Tuning a nanobody against a VOC domain protein

The surface this nanobody covers belongs to a VOC domain-containing protein from Hyphomicrobiales. On one side is a target helix carrying Leu48, Phe51, Glu54 and Ser55. Alongside it are strands bearing Phe13, Phe37, Val39 and Phe89, a turn around Pro82 and the target's first few residues. Nothing here has been made or tested, so every structure and binding effect is a computed prediction.

The target sequence is: MTLGNHKDAYLTFVQVKERYEGLTYHRCGVGLNHLAFRVEGRDAVDALRAFCLESGIALLYDDRHPFANGGDSHYALYVEDPDRIKVEFVAA

The starting nanobody is: QVQLQESGGGLVQAGGSLRLSCAASGSIFNILYMGWYRQAPGKEREFVAAIFPGGGIRYADSVKGRFTISRDNAKNTVYLQMNSLKPEDTAVYYCAVLQIGPDITLYWGQGTQVTVSS

This is the structural model for those sequences.
């Protein structure tokens, strides 16, 4: 599965191969820390948070939402997918 | 735009099975989430199951062990295999897709009726 930005970059998600199924991922180890997507405005972040709550998607740092990281102008939602990949949606 | 078409609903006796499909078409790109929801008469819409880009899957507790979500990426289609159906599973089932583009857009299908008779 692929996500892209229309021009220059895309992300590819690949099913783990059998010989590597015993390896674990942790975002605080060496490797990817998280993915971030810019969204249009604070209202979009709020709507996405409501949808994630309805969907049982794990929220991260929600006790400090919407300014969990990056200061009081960094309006963002942080979530975790089933493989514990951290995903950020930040208001532009 | 993304168009979602559900199919596979119908009337089934308790203990029976149905397989729902949701085919996505149109401008398919940057799909972060594909999921199933349901709404029974007089109740709020509730989450049923979802599949994420990396293949991760979530289920509502009420359907774990009975329902299985899967996808066919080549066809941009998500499936919901529903086994051991109960009358309380009676609802309109909706497909939802979250797309990241210039805006965040949540698309919903028209719904397919599932009726489980006792």
């Amino acid at each position: 599965m692929t996500l892209g930005n229309h021009k220059d970059a895309y992300l590819t998600f690949v099913q783990v191969k059998e010989r590597y199924e015993g390896l674990t991922y942790h975002r605080c180890g060496v490797g990817l820390n998280h993915l971030a997507f810019r969204v249009e405005g604070r209202d979009a972040v709020d709507a996405l948070r409501a949808f994630c709550l309805e969907s049982g998607i794990a929220l991260l740092y929600d006790d400090r939402h919407p300014f969990a990281n990056g200061g009081d102008s960094h309006y963002a939602l942080y979530v975790e997918d089933p493989d514990r990949i951290k995903v950020e949606f930040v208001a532009a | 735009q993304v168009q979602l078409q559900e199919s596979g609903g119908g009337l089934v006796q308790a203990g029976g099975s149905l397989r729902l499909s949701c085919a996505a078409s149109g401008s398919i790109f940057n799909i972060l989430y594909m999921g199933w929801y349901r709404q029974a008469p007089g109740k709020e819409r509730e989450f049923v199951a979802a599949i994420f880009p990396g293949g991760g899957i979530r289920y509502a507790d009420s359907v774990k062990g009975r329902f299985t979500i899967s996808r066919d990426n080549a066809k941009n289609t998500v499936y919901l295999q529903m086994n051991s159906l109960k009358p309380e599973d009676t609802a309109v089932y909706y497909c939802a897709v979250l797309q990241i583009g210039p805006d965040i857009t949540l698309y919903w299908g028209q719904g397919t009726q599932v009726t489980v008779s006792s």

Numbering runs sequentially along each chain, without an antibody scheme. Every change is to the binder, and each mutant is compared with the parent sequence, meaning the best design so far.

What does F52Y do to binding? It is predicted to weaken it. In the binder's CDR2 loop, Phe52 rests against target Ile57, Asp81 and Pro82. Tyrosine adds only a hydroxyl, yet the mutant has no reliable docked position, so the cause is unclear.

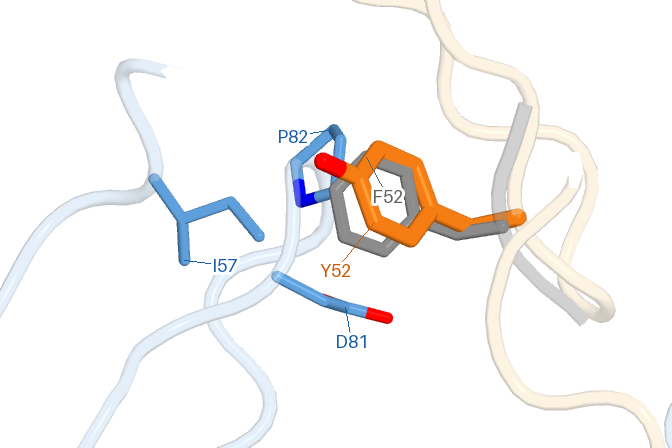
F52Y overlaid on the parent's pose, with the old side chain in gray, the new one in orange and target Ile57, Asp81 and Pro82 in blue. Each close-up shows one of several predicted models, with close polar atoms joined by dashes; the text follows the consensus of the predictions, so the two can differ.

Should L98I be considered a gain-of-binding mutant? No, predicted binding is neutral. This CDR3 side chain trades contact with target Leu48 for contact with Phe51 on the same helix. One hydrophobic partner replaces another, plausibly an even exchange, and the parent stays.

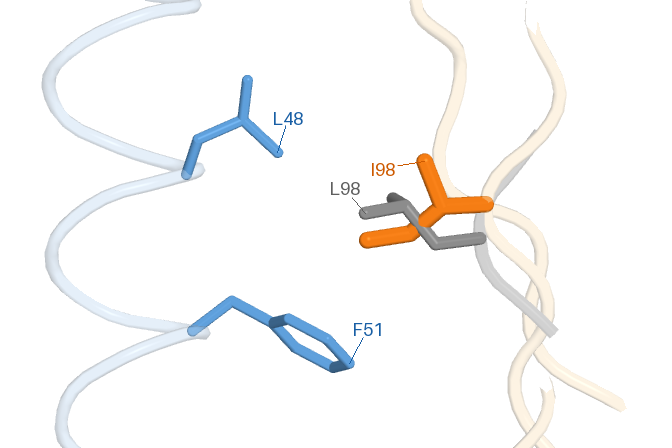
L98I beside target Leu48 and Phe51.

Suppose someone swaps in P53N, G56A and L98D. Is that an upgrade? No, it is a predicted downgrade. In the parent's CDR2, Pro53 lies against target Met1 and Phe13, while Gly56 grazes target Pro82 and Asp83. The mutant finds no convincing pose. Putting a charge where binder Leu98 meets target Leu48 could be costly, but the changes cannot be judged separately.

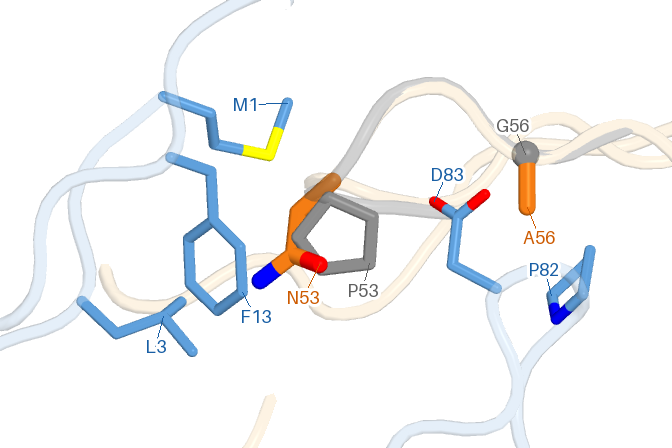
P53N and G56A overlaid on the parent's pose, with target Met1, Leu3, Phe13, Pro82 and Asp83.

Is binding diminished in the G54A mutant? No, it is computed to be undiminished. Gly54 in CDR2 only brushes target Phe13 and Asp83, whereas alanine's methyl group settles against Phe13. There seems to be room for it, but without a clear gain the change is left behind.

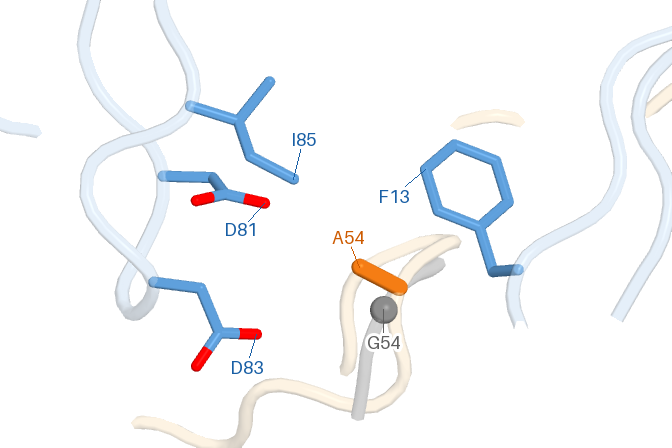
G54A with target Phe13, Asp81, Asp83 and Ile85.

Which binds more strongly, I31V or the parent? Neither, as they look equivalent in the prediction. Ile31 in CDR1 hardly reaches target Met1 and Leu3, and the shorter valine makes no lasting contact. There is probably little to lose here.

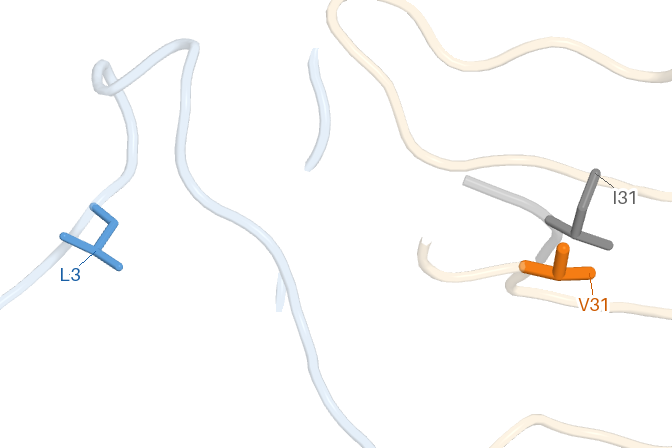
I31V near target Leu3.

What happens when F52L, R58D and D103Y come together? Predicted binding weakens. The changes remove the binder's ring against target Ile57 and Pro82, and the CDR2 arginine that hydrogen-bonds to the backbone of target Gly56. They also remove a CDR3 negative charge near target Glu40, which ought to be welcome. No dependable pose emerges, and no single change can be blamed.

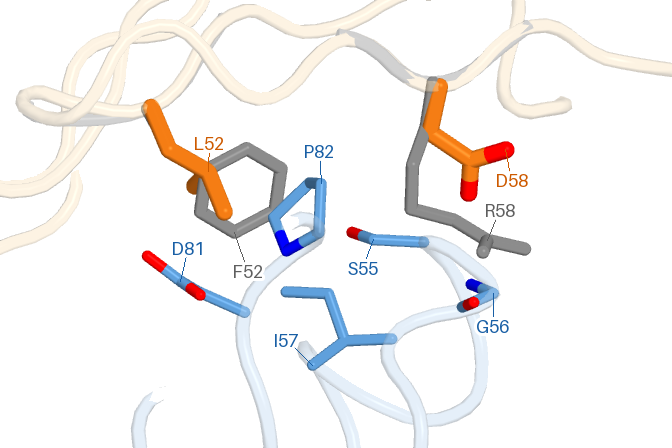
F52L and R58D overlaid on the parent's pose, with target Ser55, Gly56, Ile57, Asp81 and Pro82.

Does I104T count as a gain-of-binding mutant? Yes, it gains predicted binding. Ile104 in CDR3 simply leans on target Val39. Threonine keeps that contact, reaches target Phe89 and hydrogen-bonds to the backbone of target Arg38, including a backbone-to-backbone bond. Binder Leu98 also gains target Phe89, and binder Asp103 gains target Val39. The smaller residue may let the loop sit closer to the strand. This mutant becomes the parent sequence.

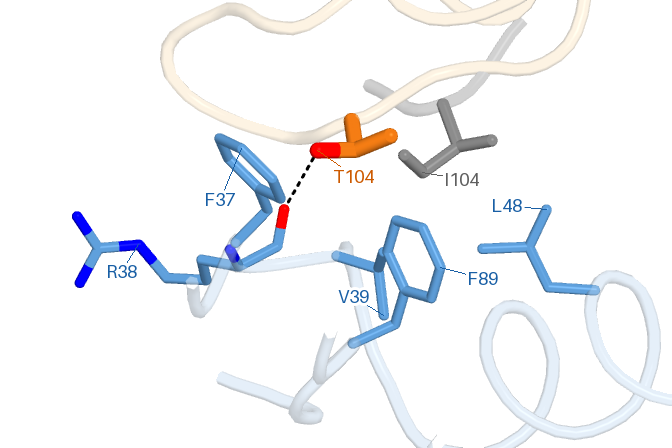
I104T with target Phe37, Arg38, Val39, Leu48 and Phe89.

Would swapping in P53W be an upgrade? Yes, a predicted upgrade. Binder Pro53 touches target Met1, Leu3 and Phe13. Tryptophan instead lies against target Val79, Glu80, Asp81, Ile85 and Val87, and hydrogen-bonds to the Ile85 backbone. Its broad ring, with an NH to donate, seems well matched to this partly greasy patch.

The backbone of binder Gly54 also gains a hydrogen bond to target Asp81, while binder Phe29 and Thr104 let go of target His6 and Val39, respectively. P53W joins I104T in the parent.

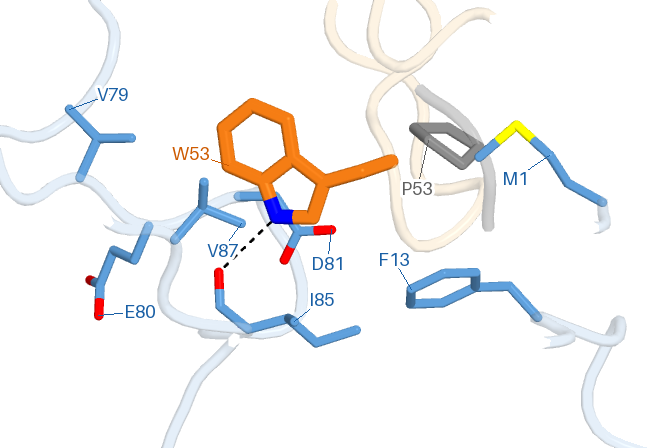
P53W with target Met1, Phe13, Val79, Glu80, Asp81, Ile85 and Val87.

Does T104V diminish binding? No, modelled binding is about the same. Valine has threonine's shape without the hydroxyl. It keeps the backbone bond to target Arg38 and the contact with Phe89, and adds target Phe37, though binder Leu98 loses Phe89. This suggests that size and backbone pairing matter more than the hydroxyl. Threonine stays.

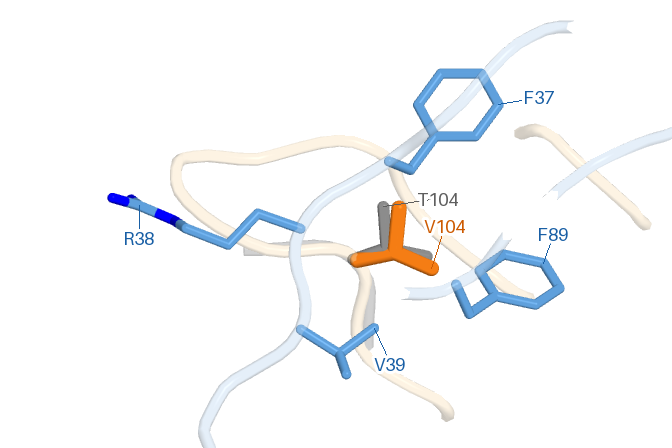
T104V with target Phe37, Arg38, Val39 and Phe89.

How does G54Y rank against the parent? The parent is predicted to bind more strongly. Tyrosine lies on target Asp81, Pro82 and Asp83, but the backbone bond from binder Gly54 to Asp81 is gone. Binder Trp53 shifts toward target Phe13, losing Val79, Glu80 and its bond to Ile85. A ring this large apparently displaces its neighbor.

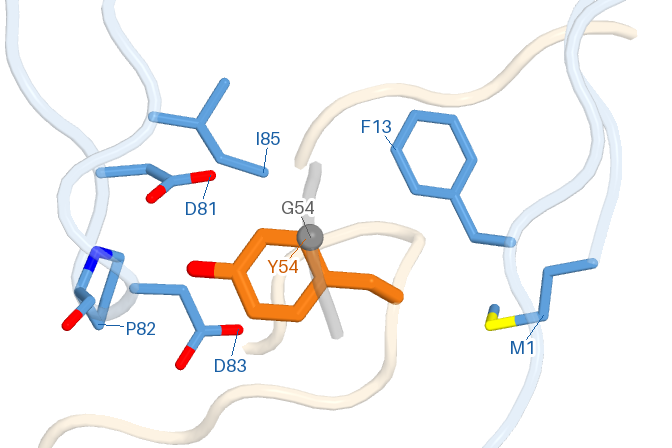
G54Y with target Met1, Phe13, Asp81, Pro82, Asp83 and Ile85.

What do W53R, I100F and D103I do to binding? They weaken it greatly in the prediction. The nanobody docks differently, with Arg53 merely skimming target Phe51, away from the tryptophan's patch. In CDR3, position 100 trades target Leu3 and Phe37 for Phe89, and position 103 keeps target Glu40 but loses Val39. Losing the tryptophan is a plausible cause, though it is not isolated here.

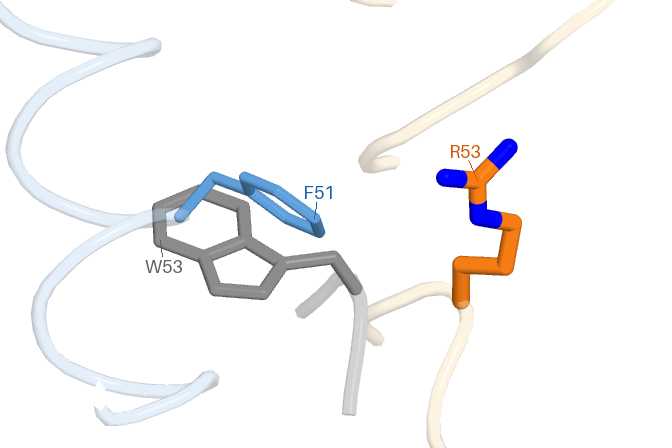
W53R near target Phe51, with the parent binder overlaid on the new pose.

Is P102Y a gain-of-binding mutant? No, it suffers a large predicted loss. Pro102 in CDR3 makes only glancing contact with target Arg38, and the mutant has no trustworthy pose. Lost contacts hardly explain this. Proline's rigid ring may shape the loop, or tyrosine may be too large.

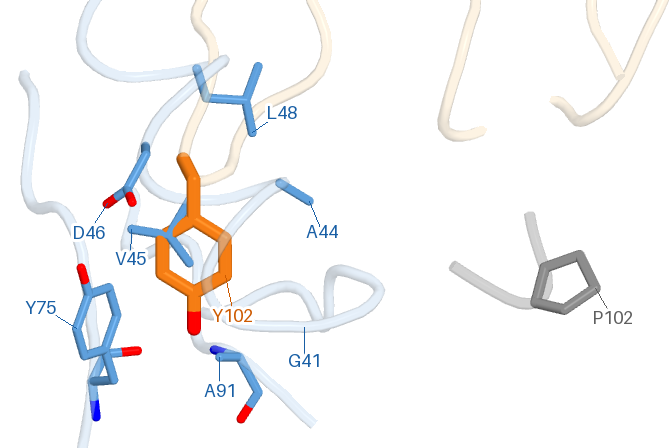
P102Y overlaid on the parent's pose, with target Gly41, Ala44, Val45, Asp46, Leu48, Tyr75 and Ala91.

Suppose N30G, Y33M and D103I go in together. Is that an upgrade? No, the prediction is more of a wash. In CDR1, Gly30 gives up asparagine's hydrogen bond to the target Gly4 backbone, and Met33 keeps target Phe51 but loses Ile57. Binder Ile103 still touches target Val39 and Glu40, now without charge repulsion. Gains and losses may cancel, and the parent is unchanged.

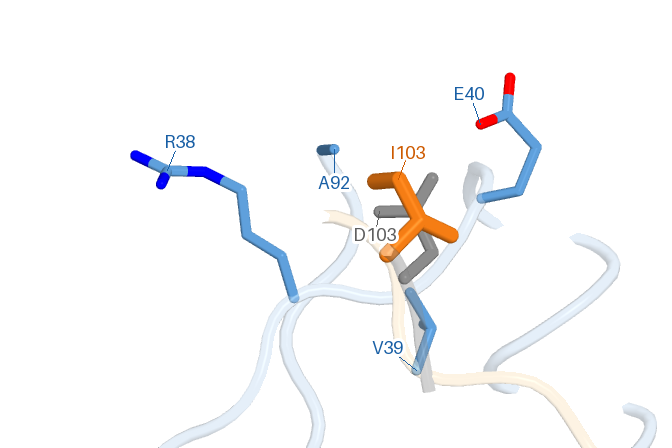
D103I with target Arg38, Val39, Glu40 and Ala92.

Is binding diminished by L98F? Yes, it is predicted to drop. Phenylalanine meets the same target residues as leucine, Leu48 and Phe89, so the contacts alone do not explain it. Since isoleucine was tolerated, this spot may prefer a branched aliphatic chain to a bulky ring.

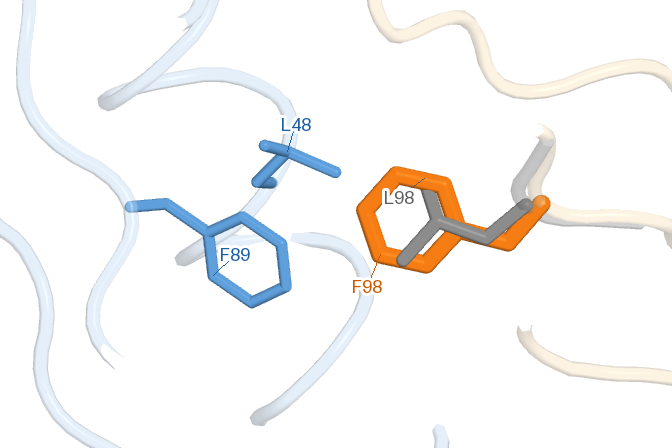
L98F with target Leu48 and Phe89.

Which binds more strongly, Y33R or the parent? The parent, by a wide predicted margin. Binder Tyr33 sits against target Phe51 and Ile57, and with arginine no credible pose is found. Methionine was tolerated here alongside other changes, which suggests that the trouble is a charge on a hydrophobic surface.

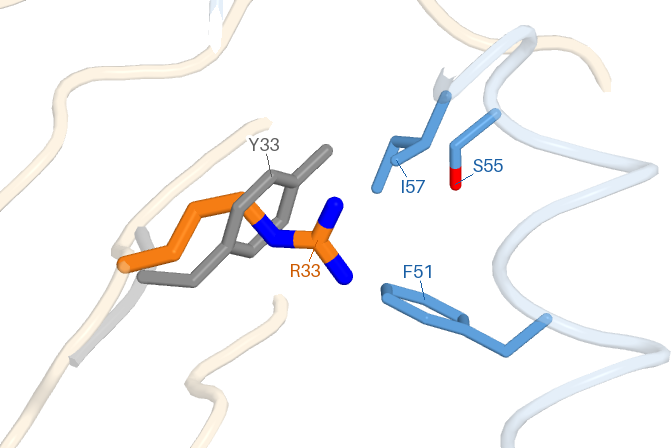
Y33R overlaid on the parent's pose, with target Phe51, Ser55 and Ile57.

What is the effect of N30G, W53R and I57L? Predicted binding falls sharply. The changes strip the Asn30 side chain from beside target Leu3 and Gly4, take the tryptophan off its patch and alter binder Ile57, which scarcely meets target Pro82. The mutant does not dock convincingly. Both mutants containing W53R fare badly, which casts suspicion on it without proving the case.

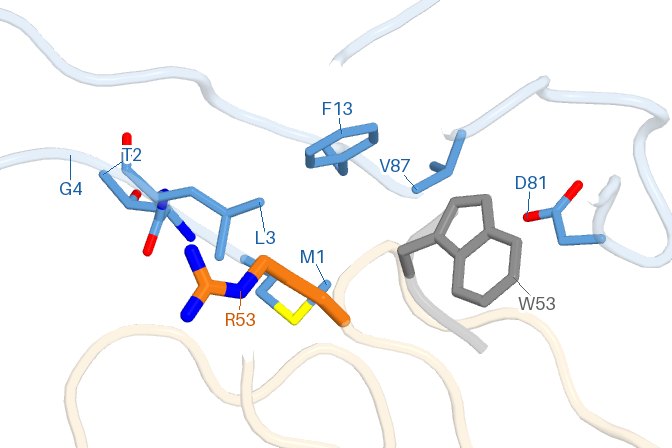
W53R overlaid on the parent's pose, with target Met1, Thr2, Leu3, Gly4, Phe13, Asp81 and Val87.

Should N30G with G54A and L98I be considered a gain-of-binding mutant? Yes, computed binding improves. Binder Gly30 loses the bond to target Gly4, but Ala54 touches target Phe13 while preserving its backbone bond to Asp81. Binder Ile98 adds target Phe51 to Leu48 and Phe89, and Thr104 picks up target Phe37.

G54A and L98I were each neutral in the starting design. Small packing gains may add up in this newer setting, but no single change earns the credit. All three pass into the parent sequence.

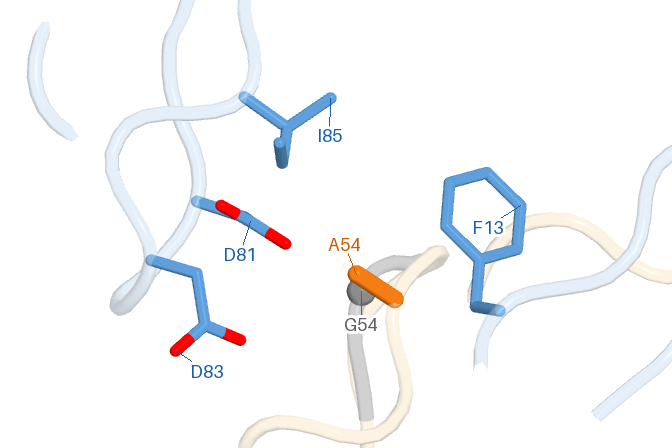
G54A in the combined mutant, with target Phe13, Asp81, Asp83 and Ile85.

Would F52Y be an upgrade in this parent? No, it is predicted to be a wash. Tyrosine keeps phenylalanine's contacts with target Ile57, Asp81 and Pro82, although binder Ala54 loses its bond to Asp81. The same change hurt the starting design, so its effect seems to depend on the surrounding interface. Phenylalanine stays.

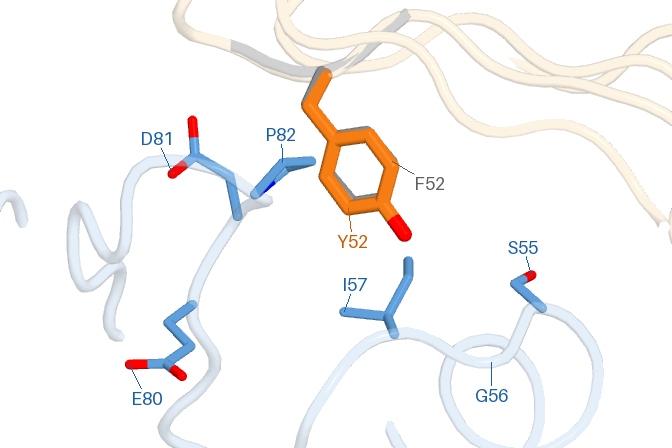
F52Y with target Ser55, Gly56, Ile57, Glu80, Asp81 and Pro82.

Is binding diminished in the L32G mutant? Yes, modelled binding is weaker. Leu32 in CDR1 nestles among target Leu3, Phe37 and Phe89, while glycine just grazes Leu3. Binder Trp53 moves toward target Phe89, giving up Glu80 and Ile85, hydrogen bond included. The leucine probably both fills a hydrophobic hollow and helps hold the tryptophan in place.

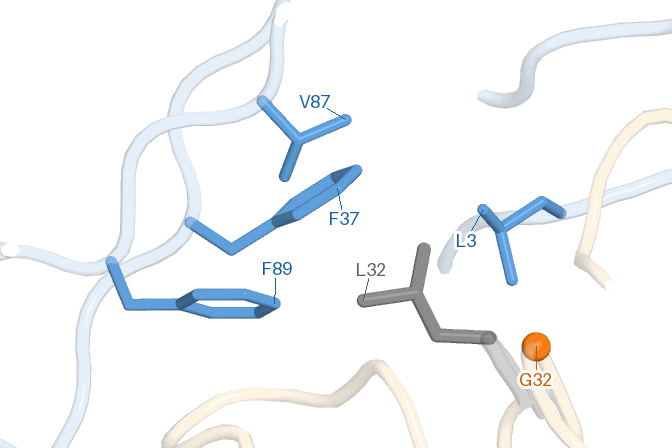
L32G with target Leu3, Phe37, Val87 and Phe89.

The best design carries N30G, P53W, G54A, L98I and I104T. It is predicted to bind far better than the starting nanobody, with moderate confidence in the modelled interface.

Its sequence is: QVQLQESGGGLVQAGGSLRLSCAASGSIFGILYMGWYRQAPGKEREFVAAIFWAGGIRYADSVKGRFTISRDNAKNTVYLQMNSLKPEDTAVYYCAVIQIGPDTTLYWGQGTQVTVSS

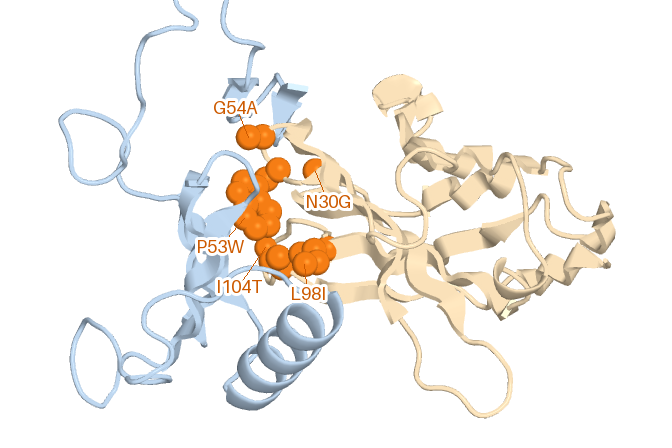
The final complex, with the target in pale blue, the binder in pale orange and side chains that differ from the start as orange spheres.

For this target, the predictions favor a hydrophobic center with backbone hydrogen bonds around it. Binder Trp53 covers the patch at target Val79, Ile85 and Val87, helped by a small residue at 54 and an aromatic ring at 52. Binder Leu32 and Ile98 supply aliphatic packing around target Phe89, and Tyr33 covers target Phe51 and Ile57. At binder position 104, a small branched residue, threonine or valine, suits pairing with the backbone of target Arg38. The framework's Tyr37 and Arg45, never varied, hold target Ser55 and Glu54 through a hydrogen bond and a salt bridge.

In the binder, the predictions argue against large rings at 54, 98 and 102, against emptying position 32, and against arginine at 33. Charges at 53 and 98 also look unfavorable, though they appear only in combination with other changes.